# Side-chain edits in a nanobody against a tetratricopeptide repeat protein

A helical surface that mixes hydrophobic side chains with charged and amide groups poses a chemical problem: a binder must cover the greasy patches without burying polar groups unpaired. The target here, a tetratricopeptide repeat group 5 domain-containing protein from a marine sediment metagenome, presented such a surface to a 118-residue nanobody. All structures and binding effects described here were computed, and none was measured.

Target sequence: MPNLTEQKRKANELRKAGNCKEALLLYRNLWKETGDKFDGAGFLHCLRKLELFDEAIVLADELIVKYPNFQNAFFVLIDSNYS

Starting nanobody: QVQLVESGGGLVQPGGSLRLSCAASGFTFSLSAMNWYRQVPGQGLEWVTSIVTSGTTVYADSVKGRFTVSRDNPKSTVSLQMNSLKPEDTGVYYCMALERSREFKNHWGQGTQVTVSS

Modelled complex:
Amino acid sequence: MPNLTEQKRKANELRKAGNCKEALLLYRNLWKETGDKFDGAGFLHCLRKLELFDEAIVLADELIVKYPNFQNAFFVLIDSNYS
Amino acid sequence: QVQLVESGGGLVQPGGSLRLSCAASGFTFSLSAMNWYRQVPGQGLEWVTSIVTSGTTVYADSVKGRFTVSRDNPKSTVSLQMNSLKPEDTGVYYCMALERSREFKNHWGQGTQVTVSS
Repeated sequence: MPNLTEQKRKANELRKAGNCKEALLLYRNLWKETGDKFDGAGFLHCLRKLELFDEAIVLADELIVKYPNFQNAFFVLIDSNYS
Repeated sequence: QVQLVESGGGLVQPGGSLRLSCAASGFTFSLSAMNWYRQVPGQGLEWVTSIVTSGTTVYADSVKGRFTVSRDNPKSTVSLQMNSLKPEDTGVYYCMALERSREFKNHWGQGTQVTVSS
């Protein structure tokens, strides 16, 4: 049973390697379990790269409601920082 | 061409009310989260409230209970009802759209002045 720290590390590695399809599976669970803004950012990044726009809109709504003060830096900065 | 045009600003006494409106065009309004920000004299830009695509609203603590944001998707407008206004609410109010795109483009209006003063 992988712990959340290992899931986060693997998700980040897969995303950086361009494997957003596999990273998405991990980020979906991480977001559900942690609600952490950076796990949400990784999840949103993968949804956008895979052009899953309906899900991306839903997640973006959730991120804005939970982290409203982070939204400009969150969406722009996180794309830069996750590469 | 994206446009956001704010209106409804003005001079009002403390305790008064104002209703701001933001008319949007040039993008898919119903798929965009809409936001109000304000520029308070001597301070940076401050987030005030958001209304997301589902209609869920969230407010800065300083305006909770006094301000109400709403959207009208058929008319592509977002509104801000401001009650119990205080001198601290004085500033330029900006409408901002977070457009769904690969780059998450933010679109800003030109702003409308709100002045709360005796």

Numbering runs sequentially along each chain and follows no antibody scheme. Target residues are labelled as such, and all others belong to the nanobody. Each candidate was made from the incumbent, the best design to that point, and its edits were carried forward only if it became the new incumbent.

## Candidate 1: V52A and S101L

The predicted verdict on V52A with S101L was strongly destabilizing for binding. V52 in CDR2 had rested against target D61, I64 and V65, whereas S101 in CDR3 had no steady contact. The candidate could not be placed reliably. Alanine may have left a cavity, or leucine may have disturbed its loop.

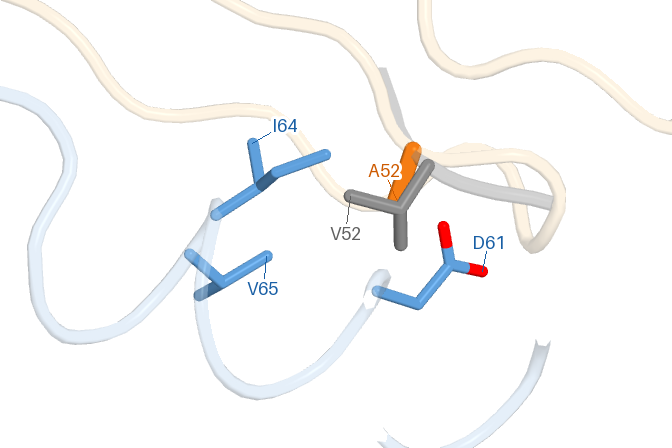
V52A beside target D61, I64 and V65, with the old side chain gray, the new one orange and target residues blue. Each close-up shows one of several predicted models, with close polar atoms joined by dashes; some don't hold up in repeat predictions, and the text doesn't count them.

## Candidate 2: L31E and R102Y

Set against the incumbent, the L31E/R102Y variant was indistinguishable in predicted binding. In CDR1, E31 lay against target I57, which leucine had only grazed. In CDR3, Y102 kept the backbone hydrogen bond to target R48 and added contact with target F53. A backbone bond needs no particular side chain, which may explain the tolerance.

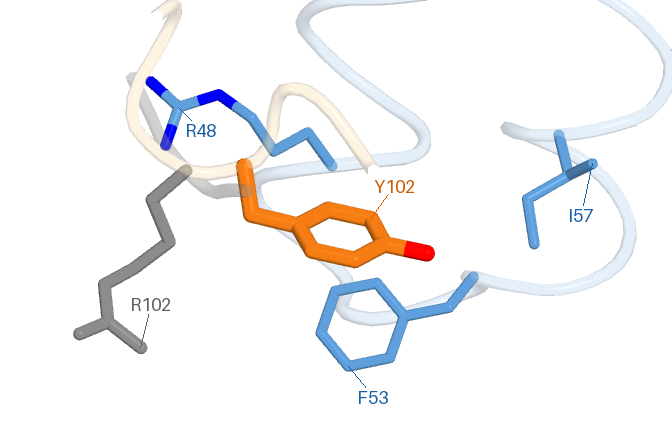
R102Y with target R48, F53 and I57.

## Candidate 3: S50R and V58L

The computed consequence of S50R with V58L was greatly weakened binding. In CDR2, S50 had hydrogen-bonded to target Q71 and V58 had met target P68. No dependable bound structure emerged. Both replacements were larger, so crowding was a plausible cause.

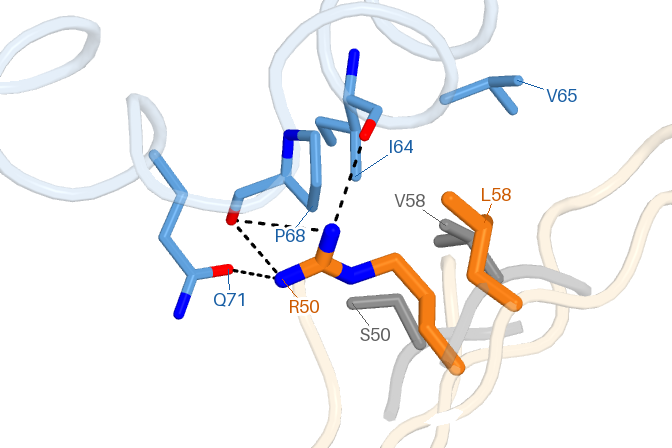
S50R and V58L with target I64, V65, P68 and Q71.

## Candidate 4: L31E and T56I

In the presence of L31E and T56I, predicted binding appeared unaffected. E31 again reached target I57, and I56 in CDR2 covered target V65 as threonine had, suggesting that the hydroxyl was dispensable. Added contacts of V58 with target V65 and F104 with target A56 brought no evident benefit.

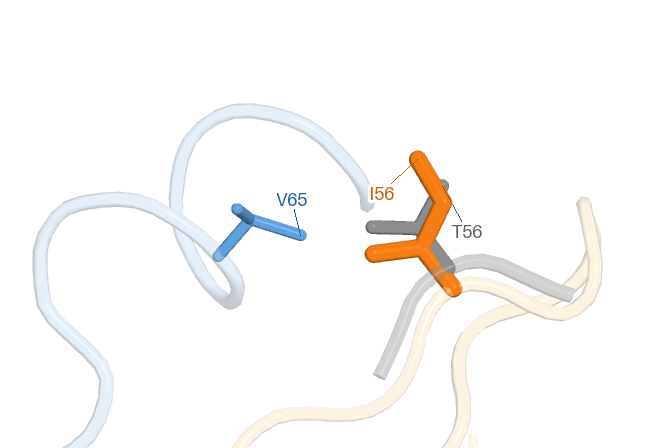
T56I beside target V65.

## Candidate 5: A33R

A33R was predicted to be severely destabilizing for binding. The CDR1 alanine had just brushed target I64, and with arginine the model found no trustworthy arrangement. Light contact evidently did not imply spare room for a long, charged side chain.

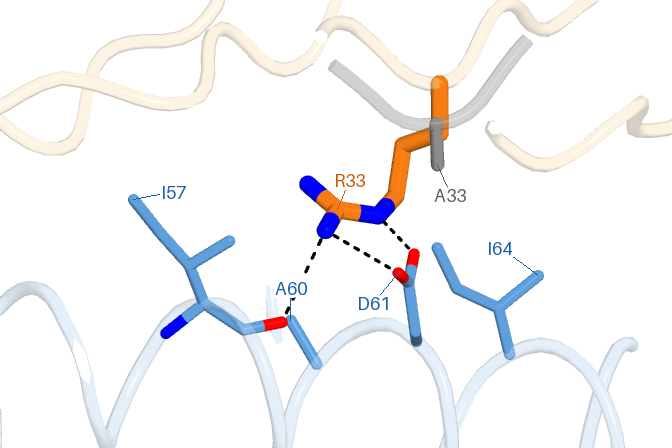
A33R with target I57, A60, D61 and I64.

## Candidate 6: N35T and S50A

The N35T/S50A variant matched the incumbent in computed binding. Both original residues had hydrogen-bonded to target Q71. T35 in CDR1 preserved its bond, while A50 only skimmed target I64 and Q71. The serine hydroxyl thus seemed expendable when position 35 still satisfied the glutamine.

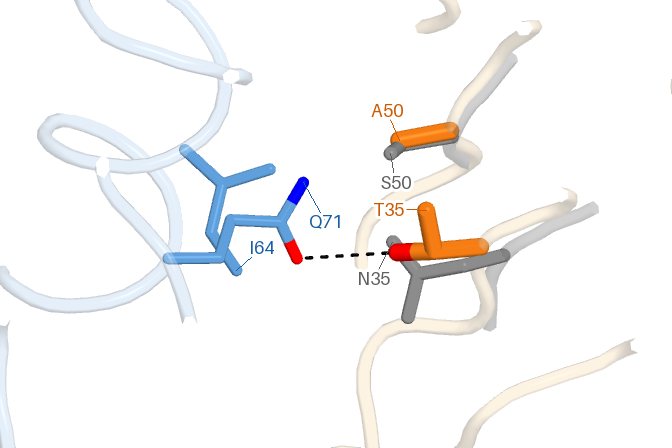
S50A and N35T with target I64 and Q71.

## Candidate 7: S54N

The expected consequence of S54N was preserved binding. Serine in CDR2 had made a backbone hydrogen bond to target D61, whereas asparagine only grazed that residue. This bond apparently mattered little, perhaps because neighbouring T53 also engaged the carboxylate.

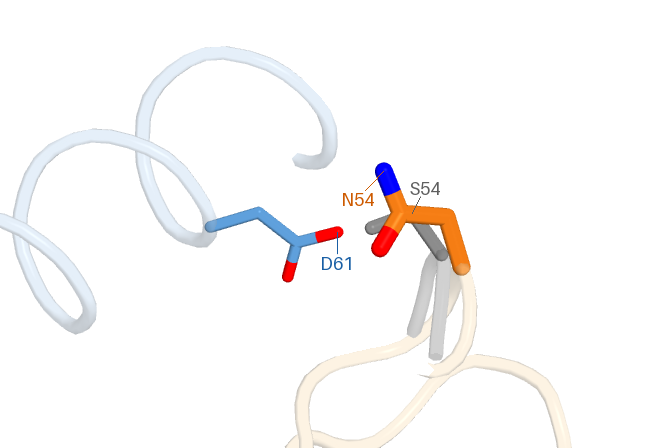
S54N beside target D61.

## Candidate 8: S54R and N106M

With S54R and N106M present, modelled binding appeared greatly enhanced, and this candidate became the incumbent. R54 kept the backbone bond to target D61 and added a salt bridge to it, while lying along target V58 and hydrogen-bonding to its backbone. In CDR3, M106 exchanged a hydrogen bond to target N72 for packing against target Q71, N72 and V76. F104 gained target A60, and R102 lost its bond to target R48. Charge pairing, hydrophobic burial or both could have supplied the gain.

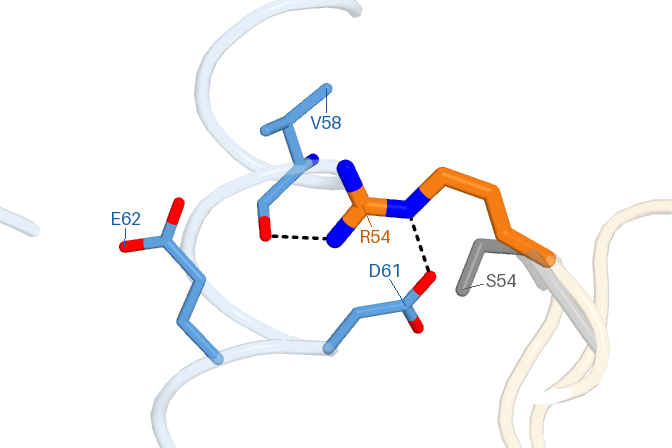
S54R with target V58, D61 and E62.

## Candidate 9: R54L and L98E

The computed verdict on R54L with L98E was destabilizing for binding. Leucine surrendered the arginine's salt bridge and hydrogen bonds, scarcely reaching target D61. E98 in CDR3 still met target F75, but placed a carboxylate against an aromatic face, probably at a cost in desolvation. V52 and M106 also lost some packing.

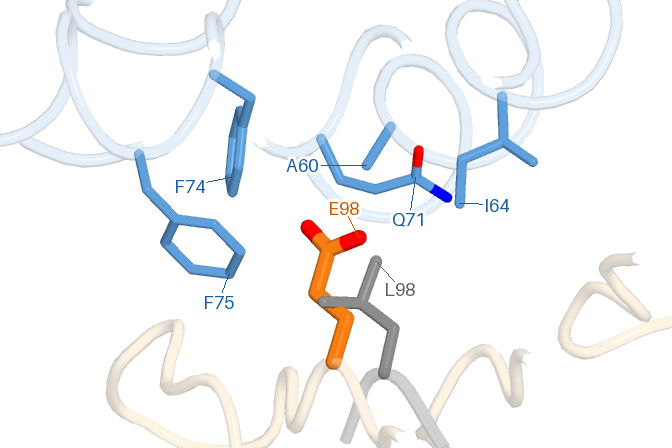
L98E with target A60, I64, Q71, F74 and F75.

## Candidate 10: T53H and M106Q

Compared with the incumbent, the T53H/M106Q variant was inferior in predicted binding. H53 in CDR2 kept a side-chain hydrogen bond to target D61 but lost threonine's backbone bond. Q106 hydrogen-bonded to target N72 and still touched target V76, though its packing was less extensive than methionine's. Either loss could have been responsible.

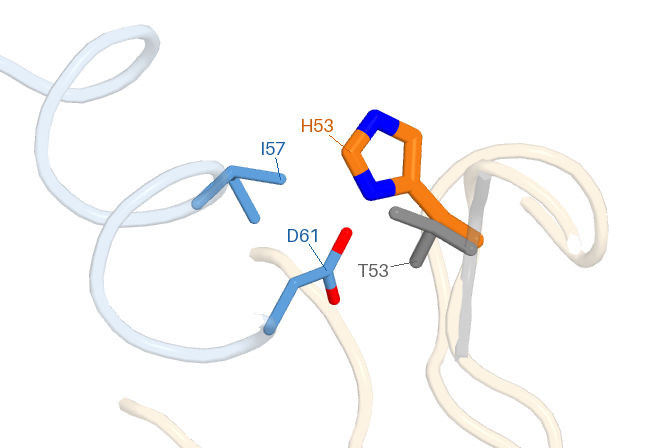
T53H with target I57 and D61.

## Candidate 11: T53P and R102K

T53P with R102K resulted in weaker predicted binding. Proline, which lacks both a hydroxyl and a backbone NH, gave up the hydrogen bonds to target D61, and V52 slipped away from target V65. K102 recovered the backbone bond to target R48, so the unpaired aspartate seemed the likelier cause.

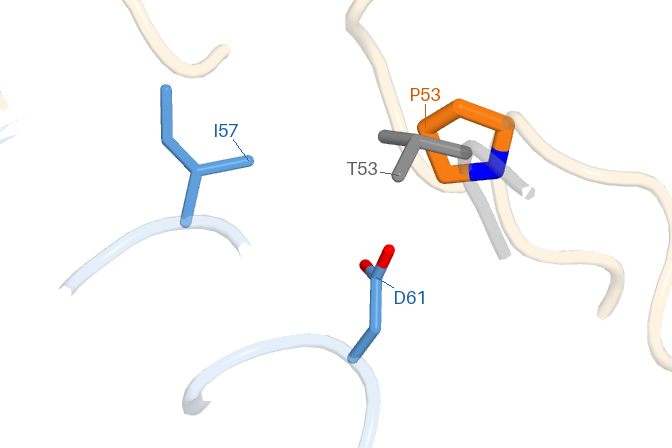
T53P with target I57 and D61.

## Candidate 12: N35R and M106I

In the presence of N35R and M106I, computed binding appeared sharply diminished. R35 hydrogen-bonded to the backbone of target P68 instead of to target Q71, and I106 made no steady contact. Arginine may have been too long for its place, and branched isoleucine may have lacked methionine's reach.

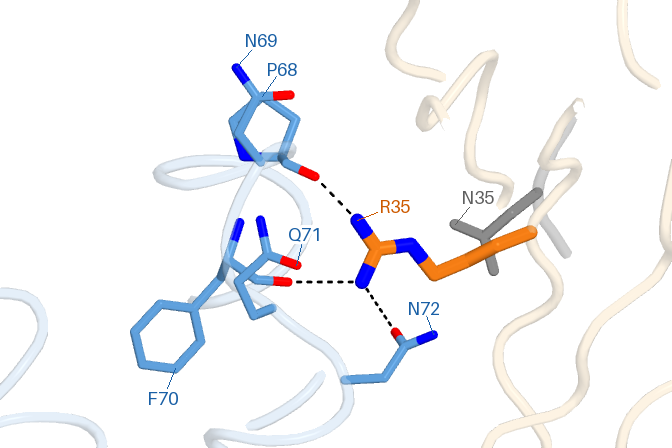
N35R with target P68, N69, F70, Q71 and N72.

## Candidate 13: R100L

R100L was judged stabilizing for predicted binding and gave the next incumbent. Arginine in CDR3 had leaned on target I57, and leucine covered both that residue and target A60. S101 and R102 gained backbone bonds to target R48, and S50 bonded to target Q71, although L98 and M106 lost some packing. A compact hydrocarbon probably suited this nonpolar patch better than a charged side chain.

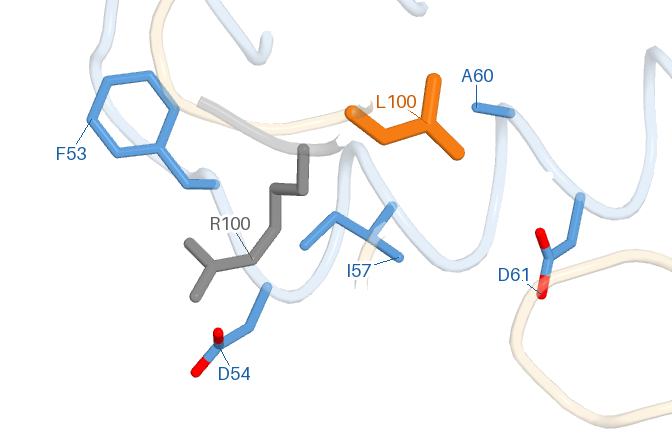
R100L with target F53, D54, I57, A60 and D61.

## Candidate 14: R54S and V58T

The R54S/V58T variant could not be distinguished from the incumbent in modelled binding. S54 retained only the backbone bond to target D61. T58 left target P68 to graze target I64 and V65, and S50 lost its bond to target Q71. The salt bridge therefore seemed dispensable in this background, hinting that M106 had mattered in the earlier gain.

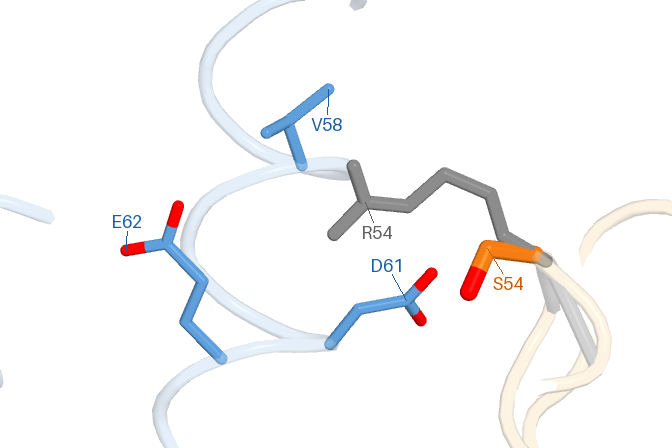
R54S with target V58, D61 and E62.

## Candidate 15: V58L and F104L

The predicted consequence of V58L with F104L was much weaker binding. F104 in CDR3 had spanned target L44, R48, A60, F75 and I78, of which leucine reached only R48. L58 shifted from target P68 to target I64 and V65. Losing the broad aromatic contact was a likely cause, but V58L had also featured in an earlier large loss and may have shared the blame.

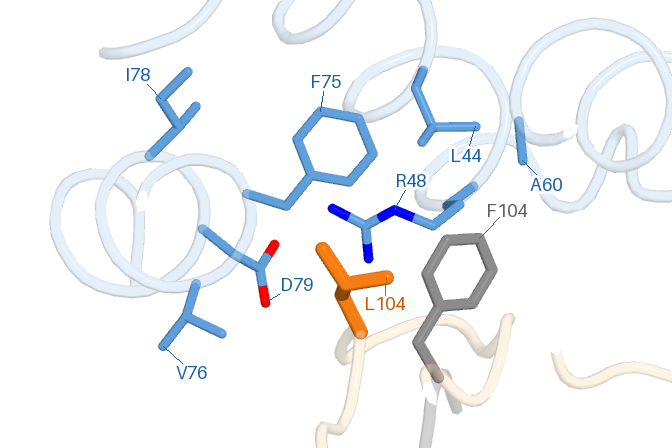
F104L with target L44, R48, A60, F75, V76, I78 and D79.

## Candidate 16: R54S and S101G

With R54S and S101G, predicted binding appeared enhanced, and the candidate replaced the incumbent. S54 lost the salt bridge but kept the backbone bond to target D61, and G101 kept its own to target R48. L100 gained a backbone bond to target R48 while leaving target I57. M106 reached target F75, and F104 lost target L44 and A60. Glycine may have let the loop settle around the target's arginine, although its effect was not isolated.

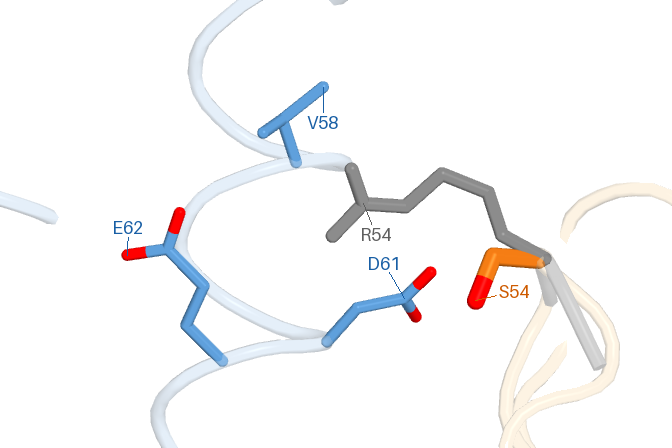
R54S with target V58, D61 and E62.

## Candidate 17: S54L and K105W

The modelled verdict on S54L with K105W was destabilizing for binding. L54 kept the backbone bond to target D61, and W105 in CDR3, like lysine, only brushed target F75. Elsewhere, V58 lost target P68, L100 its bond to target R48, and M106 target F75. The added bulk may have shifted both loops while burying little itself.

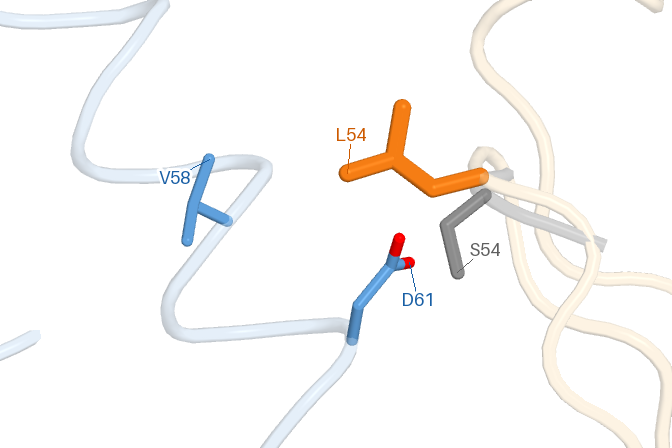
S54L with target V58 and D61.

## Candidate 18: T56L and M96Q

Set beside the incumbent, the T56L/M96Q variant was comparable in expected binding. L56 made only glancing contact with target V65, where threonine had sat more closely. Q96 in CDR3 hydrogen-bonded to target N72, whereas methionine had merely grazed target Q71. These changes were either minor or offset each other.

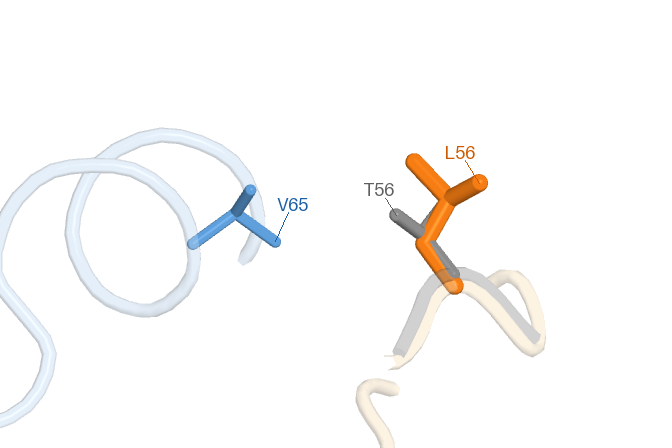
T56L beside target V65.

## Candidate 19: V52N

The computed consequence of V52N was greatly weakened binding. Asparagine hydrogen-bonded to the side chain and backbone of target D61, but lost valine's contact with target I64. T53 also left target I57, and the backbone bonds from S54 to target D61 and L100 to target R48 disappeared. New polar contacts apparently could not replace a close hydrophobic fit.

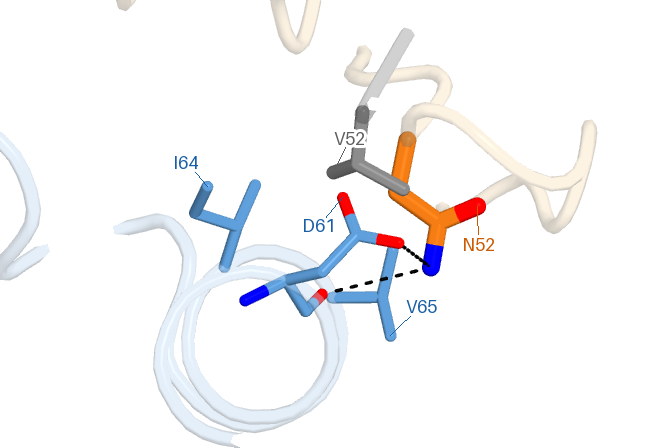
V52N with target D61, I64 and V65.

## The resulting design and what the target favored

Candidate 16 was the overall best, with a confidently modelled interface and far better predicted binding than the start. It carried R100L, S101G and N106M, position 54 having returned to serine.

Final nanobody: QVQLVESGGGLVQPGGSLRLSCAASGFTFSLSAMNWYRQVPGQGLEWVTSIVTSGTTVYADSVKGRFTVSRDNPKSTVSLQMNSLKPEDTGVYYCMALELGREFKMHWGQGTQVTVSS

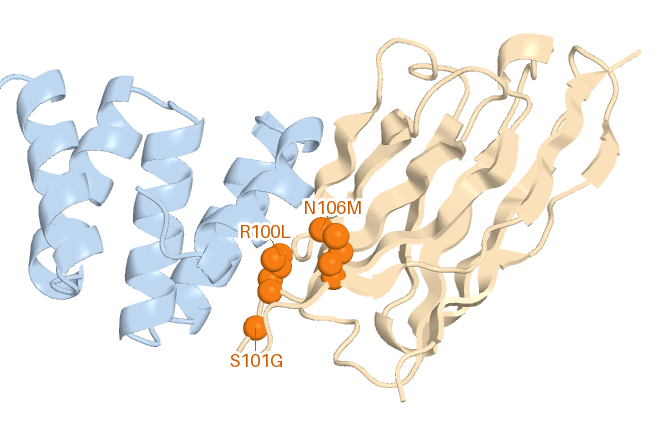
The final complex, with the target pale blue, the nanobody pale orange and side chains that differ from the start as orange spheres.

In CDR2, the predictions favored hydrophobic valine at 52 against target I64 and V65, and threonine at 53, whose backbone and hydroxyl both served target D61. Position 54 needed no salt bridge, although both candidates with leucine there lost ground. Small residues suited 33 and 50, a short polar residue at 35 satisfied target Q71, and valine or threonine fitted at 58. Positions 31 and 56 appeared permissive.

In CDR3, the predictions favored leucine at 100 beside target A60, and backbone bonds from residues 100 to 102 to target R48, with glycine at 101. They also favored an aromatic ring at 104 against target R48, F75 and I78, and flexible, nonpolar methionine at 106 near target N72 and F75. The support for glycine, phenylalanine and methionine came from paired edits.

The clearest changes to avoid were arginine at 33 and asparagine at 52, each predicted to be very costly alone. Paired edits also counselled against arginine at 35 or 50, leucine at 58, a carboxylate at 98, and any loss of the backbone hydrogen bond at 53.